The target is a CdiI immunity protein domain-containing protein from Cytophagia.

Target sequence: MNNSFDNLRVVFNIFSEEYDLTLDQNLGSLELSIKEGYIDELQLKKEIKQALEDPEFQWLDFAIENRLIVYNKANYNNESIKQYFLSLICEFLKVD

Starting minibinder sequence: MSKLRKKLEEIKEELKNEPPNEEIEKAKELVSKALSLPDNEEGEKKAREVIKLAVIIVQDSPPLREKIKDALQ

Folding the sequences together gives this model.
């Protein structure tokens, strides 16, 4: 069965540029969402790995759909969104 | 902040008027959790983290979602 990236969508919403919150606060919301069961941490890590390994994954469309990017959409492409996302969660990805 | 609490109390009341569903029930729990936190700087920081999840959870009612989002600011 195909992965719908349900957990990754929630993460993109958490880091949405719509909010005037700090990176530390957004990481706090991520930790809380995992603790409360809104995000399945193991499945999230699988979704991230699948998206990173898939050369056809549409990072920009996904970011717009899930409100990571709302303003100045023309300034971004799939590669820039991918790198931006990695910069947001690099610390999380190192934690096991 | 009494300002954040006032907004959360208003949102709590509006949630009572919504037809119950999974999103609304989860939002009620999150708002209640935020209101249970201490009324001080640290509690307000934690409450904002909790309320952000409520914004994310309420997807099917844009006016309600926007009202919850407004409480963060």
């Amino acid at each position: 069965m195909n992965n719908s990236f349900d957990n990754l969508r929630v993460v993109f919403n958490i880091f949405s540029e719509e909010y005037d919150l700090t990176l530390d606060q957004n990481l706090g919301s991520l930790e809380l969402s995992i603790k409360e069961g809104y995000i399945d941490e193991l499945q999230l890590k699988k979704e991230i790995k699948q998206a990173l390994e898939d050369p056809e994954f549409q990072w920009l469309d996904f970011a717009i759909e899930n409100r990571l990017i709302v303003y100045n959409k023309a300034n971004y492409n799939n590669e820039s969104i991918k790198q931006y996302f990695l910069s947001l969660i690099c610390e999380f990805l190192k934690v096991d | 902040m009494s300002k954040l609490r006032k907004k959360l109390e208003e949102i709590k009341e509006e949630l009572k008027n919504e037809p119950p569903n999974e999103e609304i029930e989860k939002a009620k729990e999150l708002v209640s959790k935020a209101l249970s936190l201490p009324d001080n700087e640290e509690g307000e920081k934690k409450a904002r983290e909790v309320i952000k999840l409520a914004v994310i959870i309420v997807q099917d009612s844009p006016p309600l979602r926007e009202k919850i989002k407004d409480a963060l600011q």

None of these binders has been made or assayed, and every structure and binding effect described is a computed prediction.

In the first step, Q73L gives a binder predicted to hold the target about as tightly as the starting design does. At the binder's C-terminus, glutamine only grazes target D20, and leucine only grazes target E18. Some packing is lost at binder V50, V55 and I56, without evident cost. The terminus seems too peripheral for a hydrophobic side chain to help, and the starting design remains the incumbent.

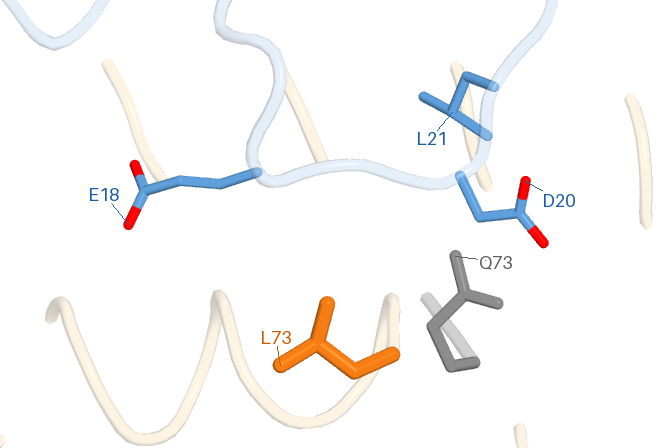
Q73L near target E18, D20 and L21, with the old side chain in gray, the new one in orange and target residues in blue. In every panel, a dashed line is a polar contact in that particular model; the description keeps to bonds found in a majority of the models.

The next step tries K52H, and modelled binding rises. The lysine, in binder helix 3, hydrogen-bonds to target N26 and the backbone of I14, and packs against I14, Y19 and L21. Histidine keeps the backbone bond and this packing, exchanges the N26 bond for one to S29, and also rests against N26 and S29. Elsewhere, binder R65 gains a hydrogen bond to target Y19, while binder E49 loses its backbone bond to target S29. A compact polar ring plausibly suits this partly hydrophobic site better than a flexible, charged chain. K52H is carried forward.

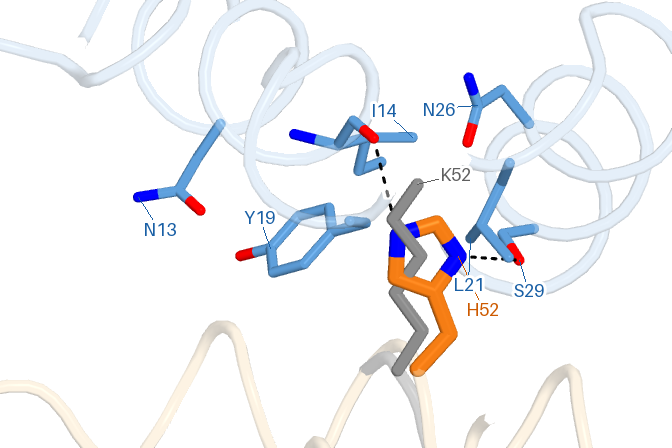
K52H among target N13, I14, Y19, L21, N26 and S29.

Assessed in silico, K45Y looks neutral. This helix 3 lysine forms a salt bridge with target D24 in the starting design but has no steady partner in the incumbent. Tyrosine packs against target Q25, a contact that apparently adds little by itself. The incumbent stays.

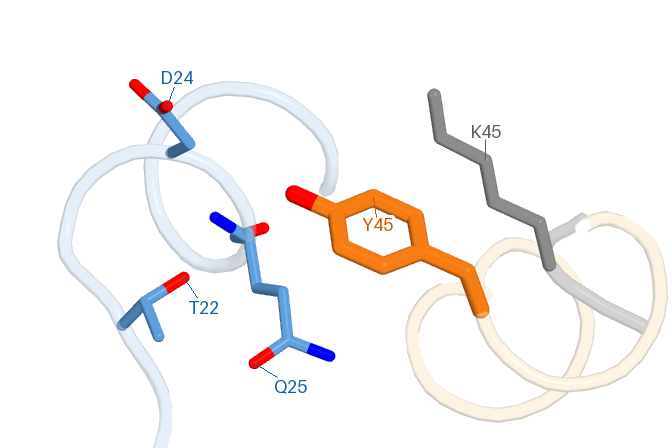
K45Y beside target T22, D24 and Q25.

With K45Y, I57H and R65K together, the binder is predicted to grip the target more tightly. Binder Y45 again meets target Q25, and H57 lies against target Y38 as the isoleucine did. In helix 4, K65 retains the salt bridge to target E18 and loses the hydrogen bond to Y19. It no longer packs on target R67, although the two positive charges remain close. Binder L53 also gains contact with target I14. Less crowding between like charges could help, but only K45Y has been tried alone, so no single substitution can take the credit. All three enter the incumbent.

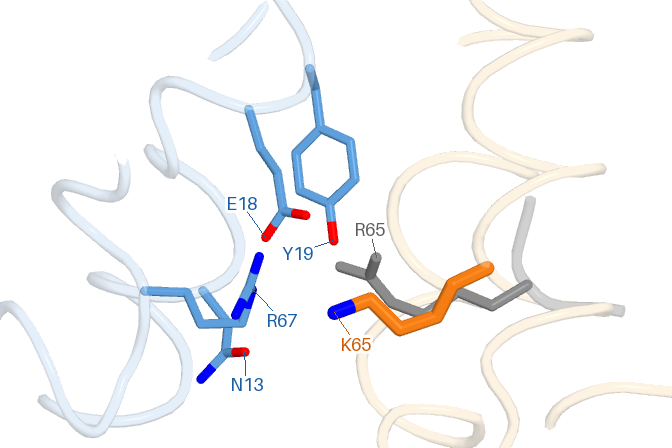
R65K with target N13, E18, Y19 and R67.

When V50A is introduced, computed binding rises sharply. Valine in binder helix 3 packs on target L32, whereas alanine scarcely reaches it, and binder K26 gains contact with target Y38. These contacts do not readily explain so large a gain. The smaller side chain may let the helix settle more comfortably against the target, and alanine also favors helical structure more than valine does. V50A is kept.

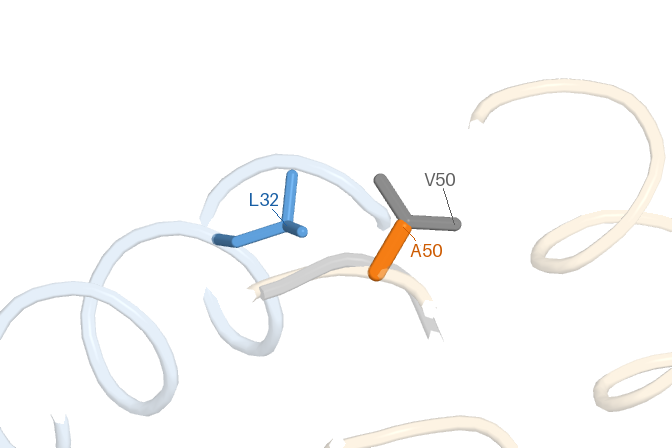
V50A opposite target L32.

In the calculations, K26D makes little difference. Lysine and aspartate at this position in binder helix 2 both lie against target Y38, so the contact seems indifferent to charge. Binder L53 and H57 gain packing on Y38, while binder Q59 loses its hydrogen bond to target Y19. The incumbent is unchanged.

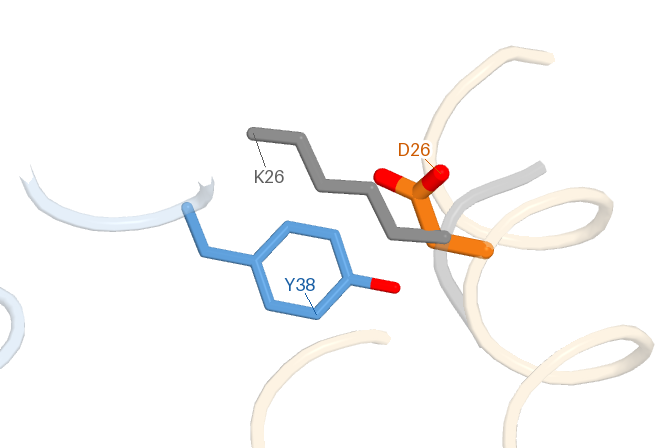
K26D next to target Y38.

Combining L30I, K69R and Q73K yields a binder predicted to bind far more loosely. In the incumbent, L30 of helix 2 packs on target Y38, K69 of helix 4 pairs with target E18 and rests on Y19, and Q73 just brushes Y19. The variant cannot be placed on the target with confidence, so its contacts are unknown. Conservative as the first two substitutions seem, either could disturb a close fit, but the loss cannot be assigned to any one of the three. None is retained.

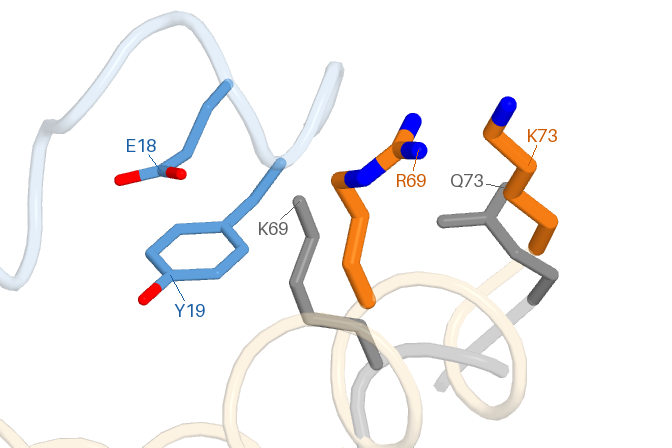
K69R and Q73K with target E18 and Y19.

The following step tries Q59Y, and binding falls steeply in the model. From the loop after binder helix 3, glutamine hydrogen-bonds to target N13 and Y19. Tyrosine gives up both bonds and instead packs against and hydrogen-bonds to target R67. The likely reading is that a slender amide fits where a bulky ring cannot, and that the new partner is poor compensation. Q59 stays.

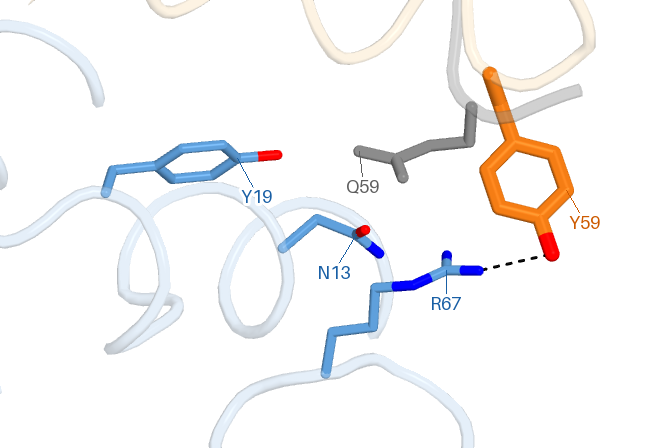
Q59Y among target N13, Y19 and R67.

Evaluated computationally, L53N looks like a major setback. The leucine sits in the middle of binder helix 3, packed against target I14, S29, L32 and S33. With asparagine, no reliable bound arrangement emerges. A polar amide is costly to bury beside aliphatic side chains and is a weaker helix former, so the substitution probably removes a hydrophobic anchor. The incumbent keeps its leucine.

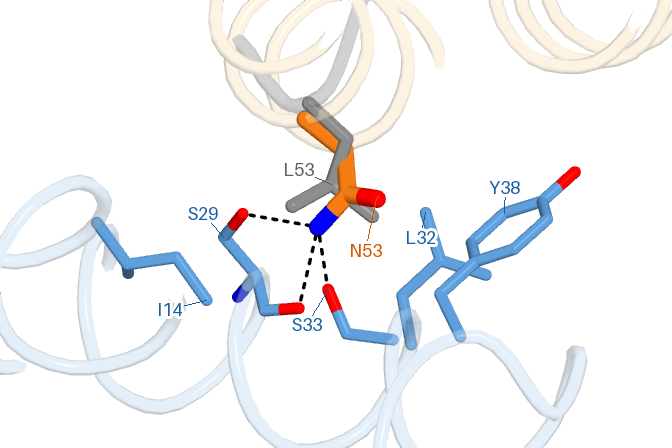
L53N with target I14, S29, L32, S33 and Y38.

With V55I, the binder is expected to hold the target more loosely. Both side chains pack from helix 3 onto target Y19, but with isoleucine present, binder L72 loses its own contact with that ring. The extra methylene may crowd a space shared by helices 3 and 4. The substitution is dropped.

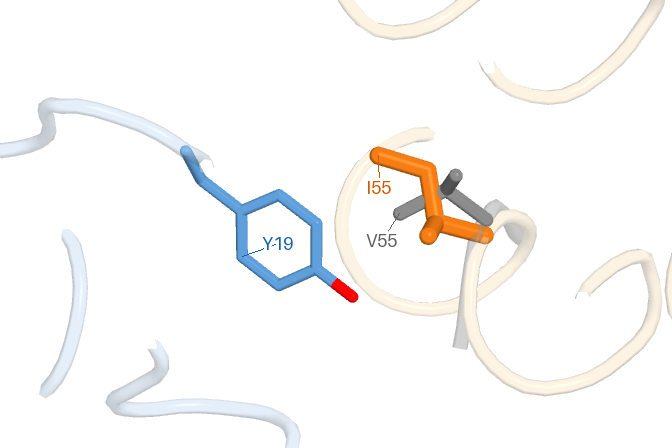
V55I against target Y19.

At the same position, V55A is tried, and predicted binding rises. Alanine still reaches target Y19, although binder H52 loses its packing on target N26 and binder Q59 its hydrogen bond to Y19. The order of preference, alanine over valine over isoleucine, suggests that the target's ring is best accommodated by a small neighbor. It also implies that the bond from Q59 to Y19 is dispensable. V55A joins the incumbent.

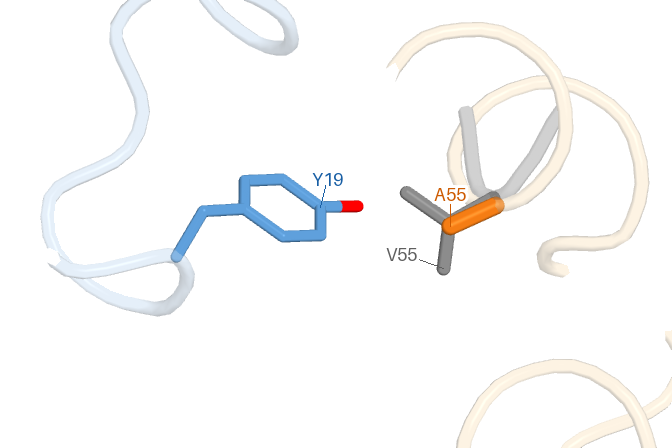
V55A against target Y19.

Examined in silico, E29H appears to be an even trade. The glutamate, in binder helix 2, hydrogen-bonds to target Y38 but lies near the like charge of target E36. Histidine removes that pairing and hydrogen-bonds to E36, at the expense of the bond to Y38. Gain and loss may cancel, and E29 is retained.

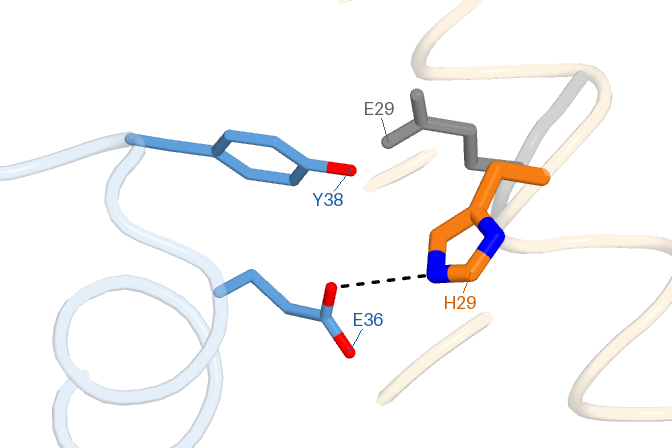
E29H beside target E36 and Y38.

A binder carrying K26M, A55E and L72M is predicted to bind much more weakly. M26 still packs on target Y38, and M72 on target Y19 and L21. E55 keeps contact with Y19 and adds a hydrogen bond to it, while binder I56 loses its packing on that ring and binder E29 its bond to target Y38. A larger, charged residue at position 55 is a reasonable suspect, given the apparent preference for small size there, but this step does not isolate it. The set is discarded.

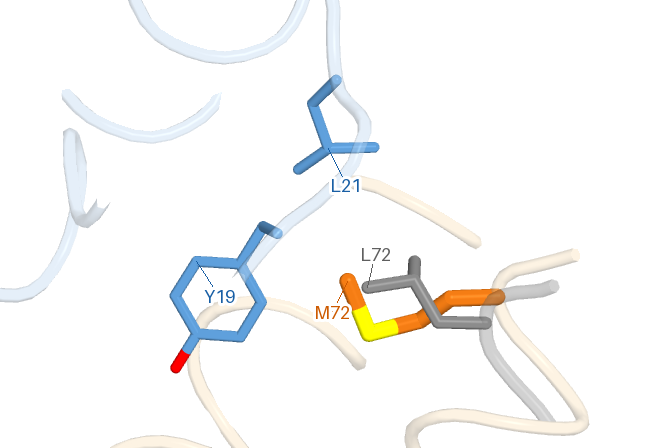
L72M with target Y19 and L21.

Next comes K65Y, with which modelled binding drops. Tyrosine replaces the salt bridge from binder helix 4 to target E18 with a hydrogen bond, packs on Y19, and ends the like-charge approach to R67. Binder E29 also loses its bond to target Y38. The result suggests that pairing a positive charge with E18 is worth more than escaping R67, though the ring's bulk could also contribute. K65 remains.

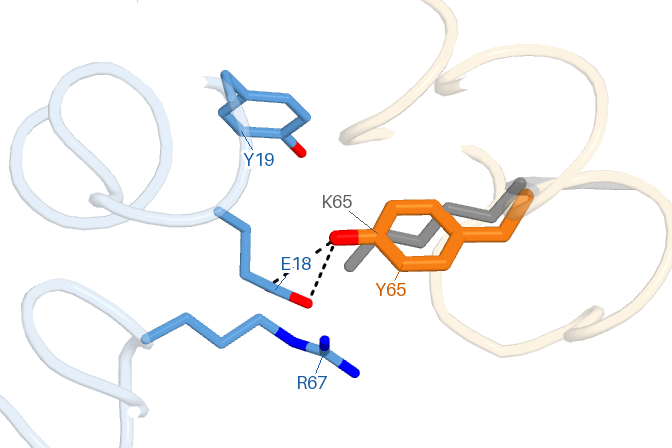
K65Y among target E18, Y19 and R67.

Revisited in silico now that the incumbent carries A55, K26D again looks neutral. Aspartate preserves the contact with target Y38, and binder L53 gains packing on that ring, while binder E29 loses its hydrogen bond to it and its proximity to target E36. The contacts around Y38 seem able to rearrange at little cost, and the incumbent stands.

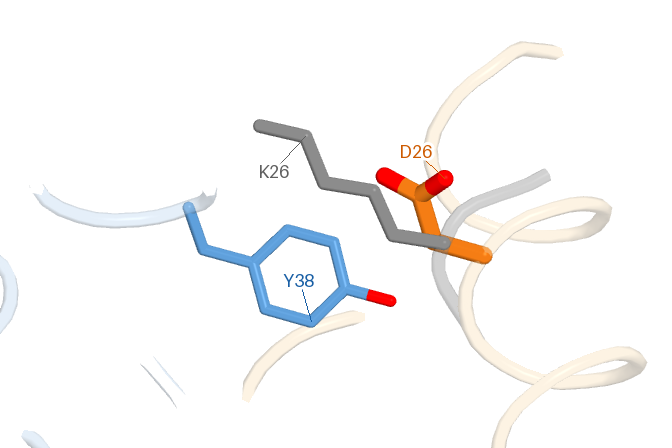
K26D alongside target Y38.

With E9I, the binder is predicted to bind just as the incumbent does. Position 9 lies in binder helix 1, where neither glutamate nor isoleucine makes a lasting contact with the target. This presumably explains the indifference, and the substitution is not adopted.

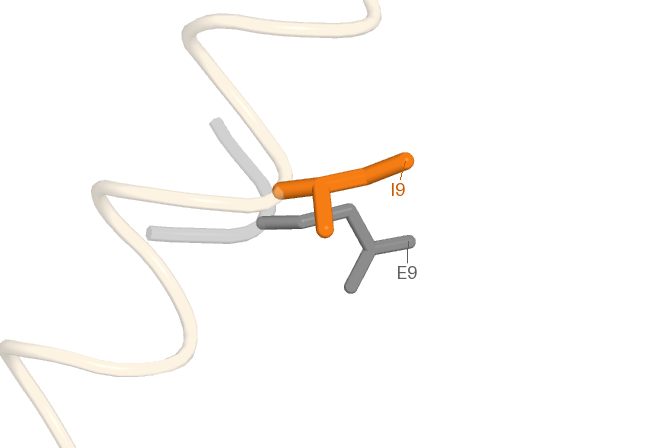
E9I, with no target residue close enough to be drawn.

When E9I, K26D and A47G are tried together, computed binding holds steady. Binder positions 9 and 47 have no consistent target partner before or after, and D26 lies on target Y38 as before. Binder L53 gains contact with Y38 as binder E29 loses its bond there. Glycine tends to destabilize helices, but no penalty is apparent for placing it in helix 3 in this combination. The incumbent is kept.

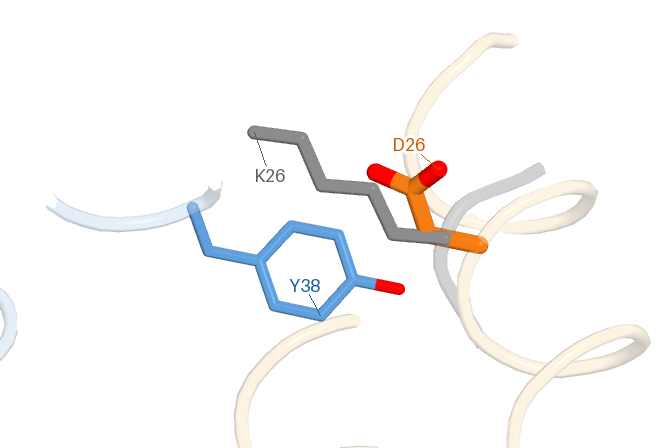
K26D with target Y38.

By calculation, E49R brings neither gain nor loss. The glutamate of binder helix 3 packs on target G28 and S29. Arginine keeps these contacts, hydrogen-bonds to S29, and reaches target Q25, packing against it and bonding to its backbone. Meanwhile binder Y45 loses Q25, and binder I56 loses target Y19. The new contacts may merely substitute for old ones, and E49 stays.

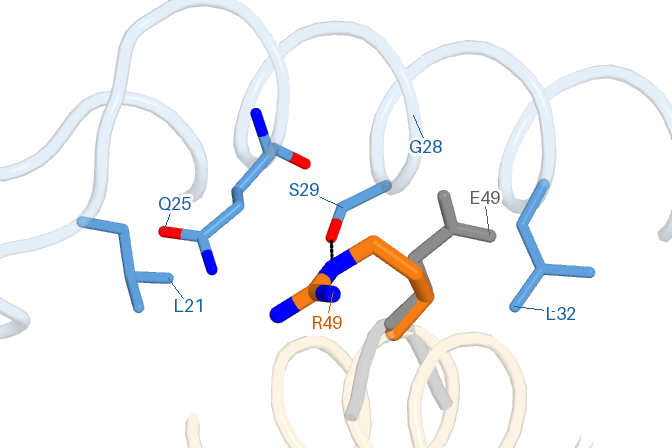
E49R among target L21, Q25, G28, S29 and L32.

With R48L, predicted binding is much the same as the incumbent's. The arginine, also in binder helix 3, has no stable target contact, and leucine only skims target Q25. This polar edge appears to offer a hydrophobic side chain little to bury against, and the substitution is not carried forward.

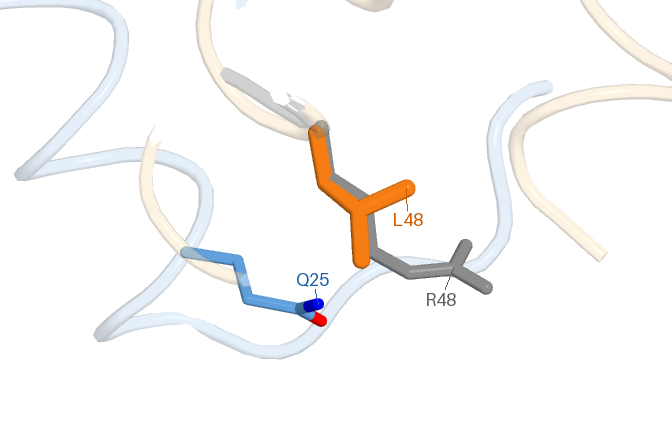
R48L near target Q25.

The best design overall is thus the incumbent established by V55A, which differs from the start by K45Y, V50A, K52H, V55A, I57H and R65K. It is predicted to bind far better than the starting design, and its interface is modelled with confidence.

Final binder sequence: MSKLRKKLEEIKEELKNEPPNEEIEKAKELVSKALSLPDNEEGEYKAREAIHLAAIHVQDSPPLKEKIKDALQ

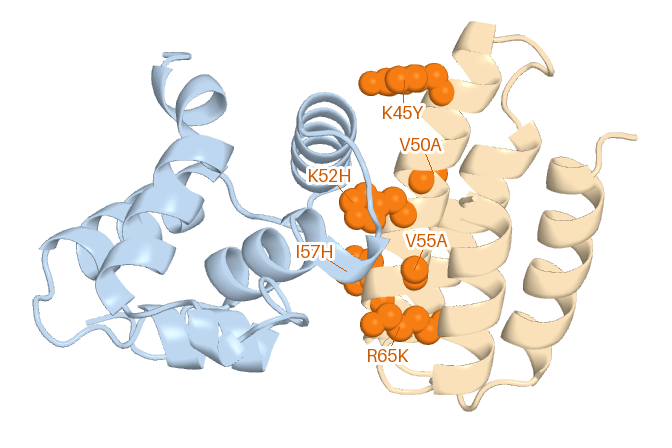
The final complex, with the target in pale blue, the binder in pale orange and the side chains that differ from the start as orange spheres.

The predictions favor a binder whose helix 3 fits closely against the target surface around I14, Y19, S29 and L32. On the binder, they favor hydrophobic leucine at 53, supported by I56, and histidine at 52, which combines packing with hydrogen bonds to target S29 and the I14 backbone. Positions 50 and 55, facing target L32 and Y19, do best with a side chain as small as alanine. Beyond that helix, the preferred design keeps glutamine at 59 for target N13 and a positive charge at 65 for target E18. Binder K69 also pairs with E18, L72 covers target Y19 and L21, and L30 and H57 meet target Y38, although their individual contributions are not established.

The predictions disfavor a polar amide at binder position 53, added bulk at 55, and tyrosine at 59 or 65. Single substitutions at binder positions 9, 26, 29, 45, 48, 49 and 73 change little, even when they add contacts. For this target, the modelled gains seem to come more from a comfortable fit at the center of the interface than from extra contacts at its rim.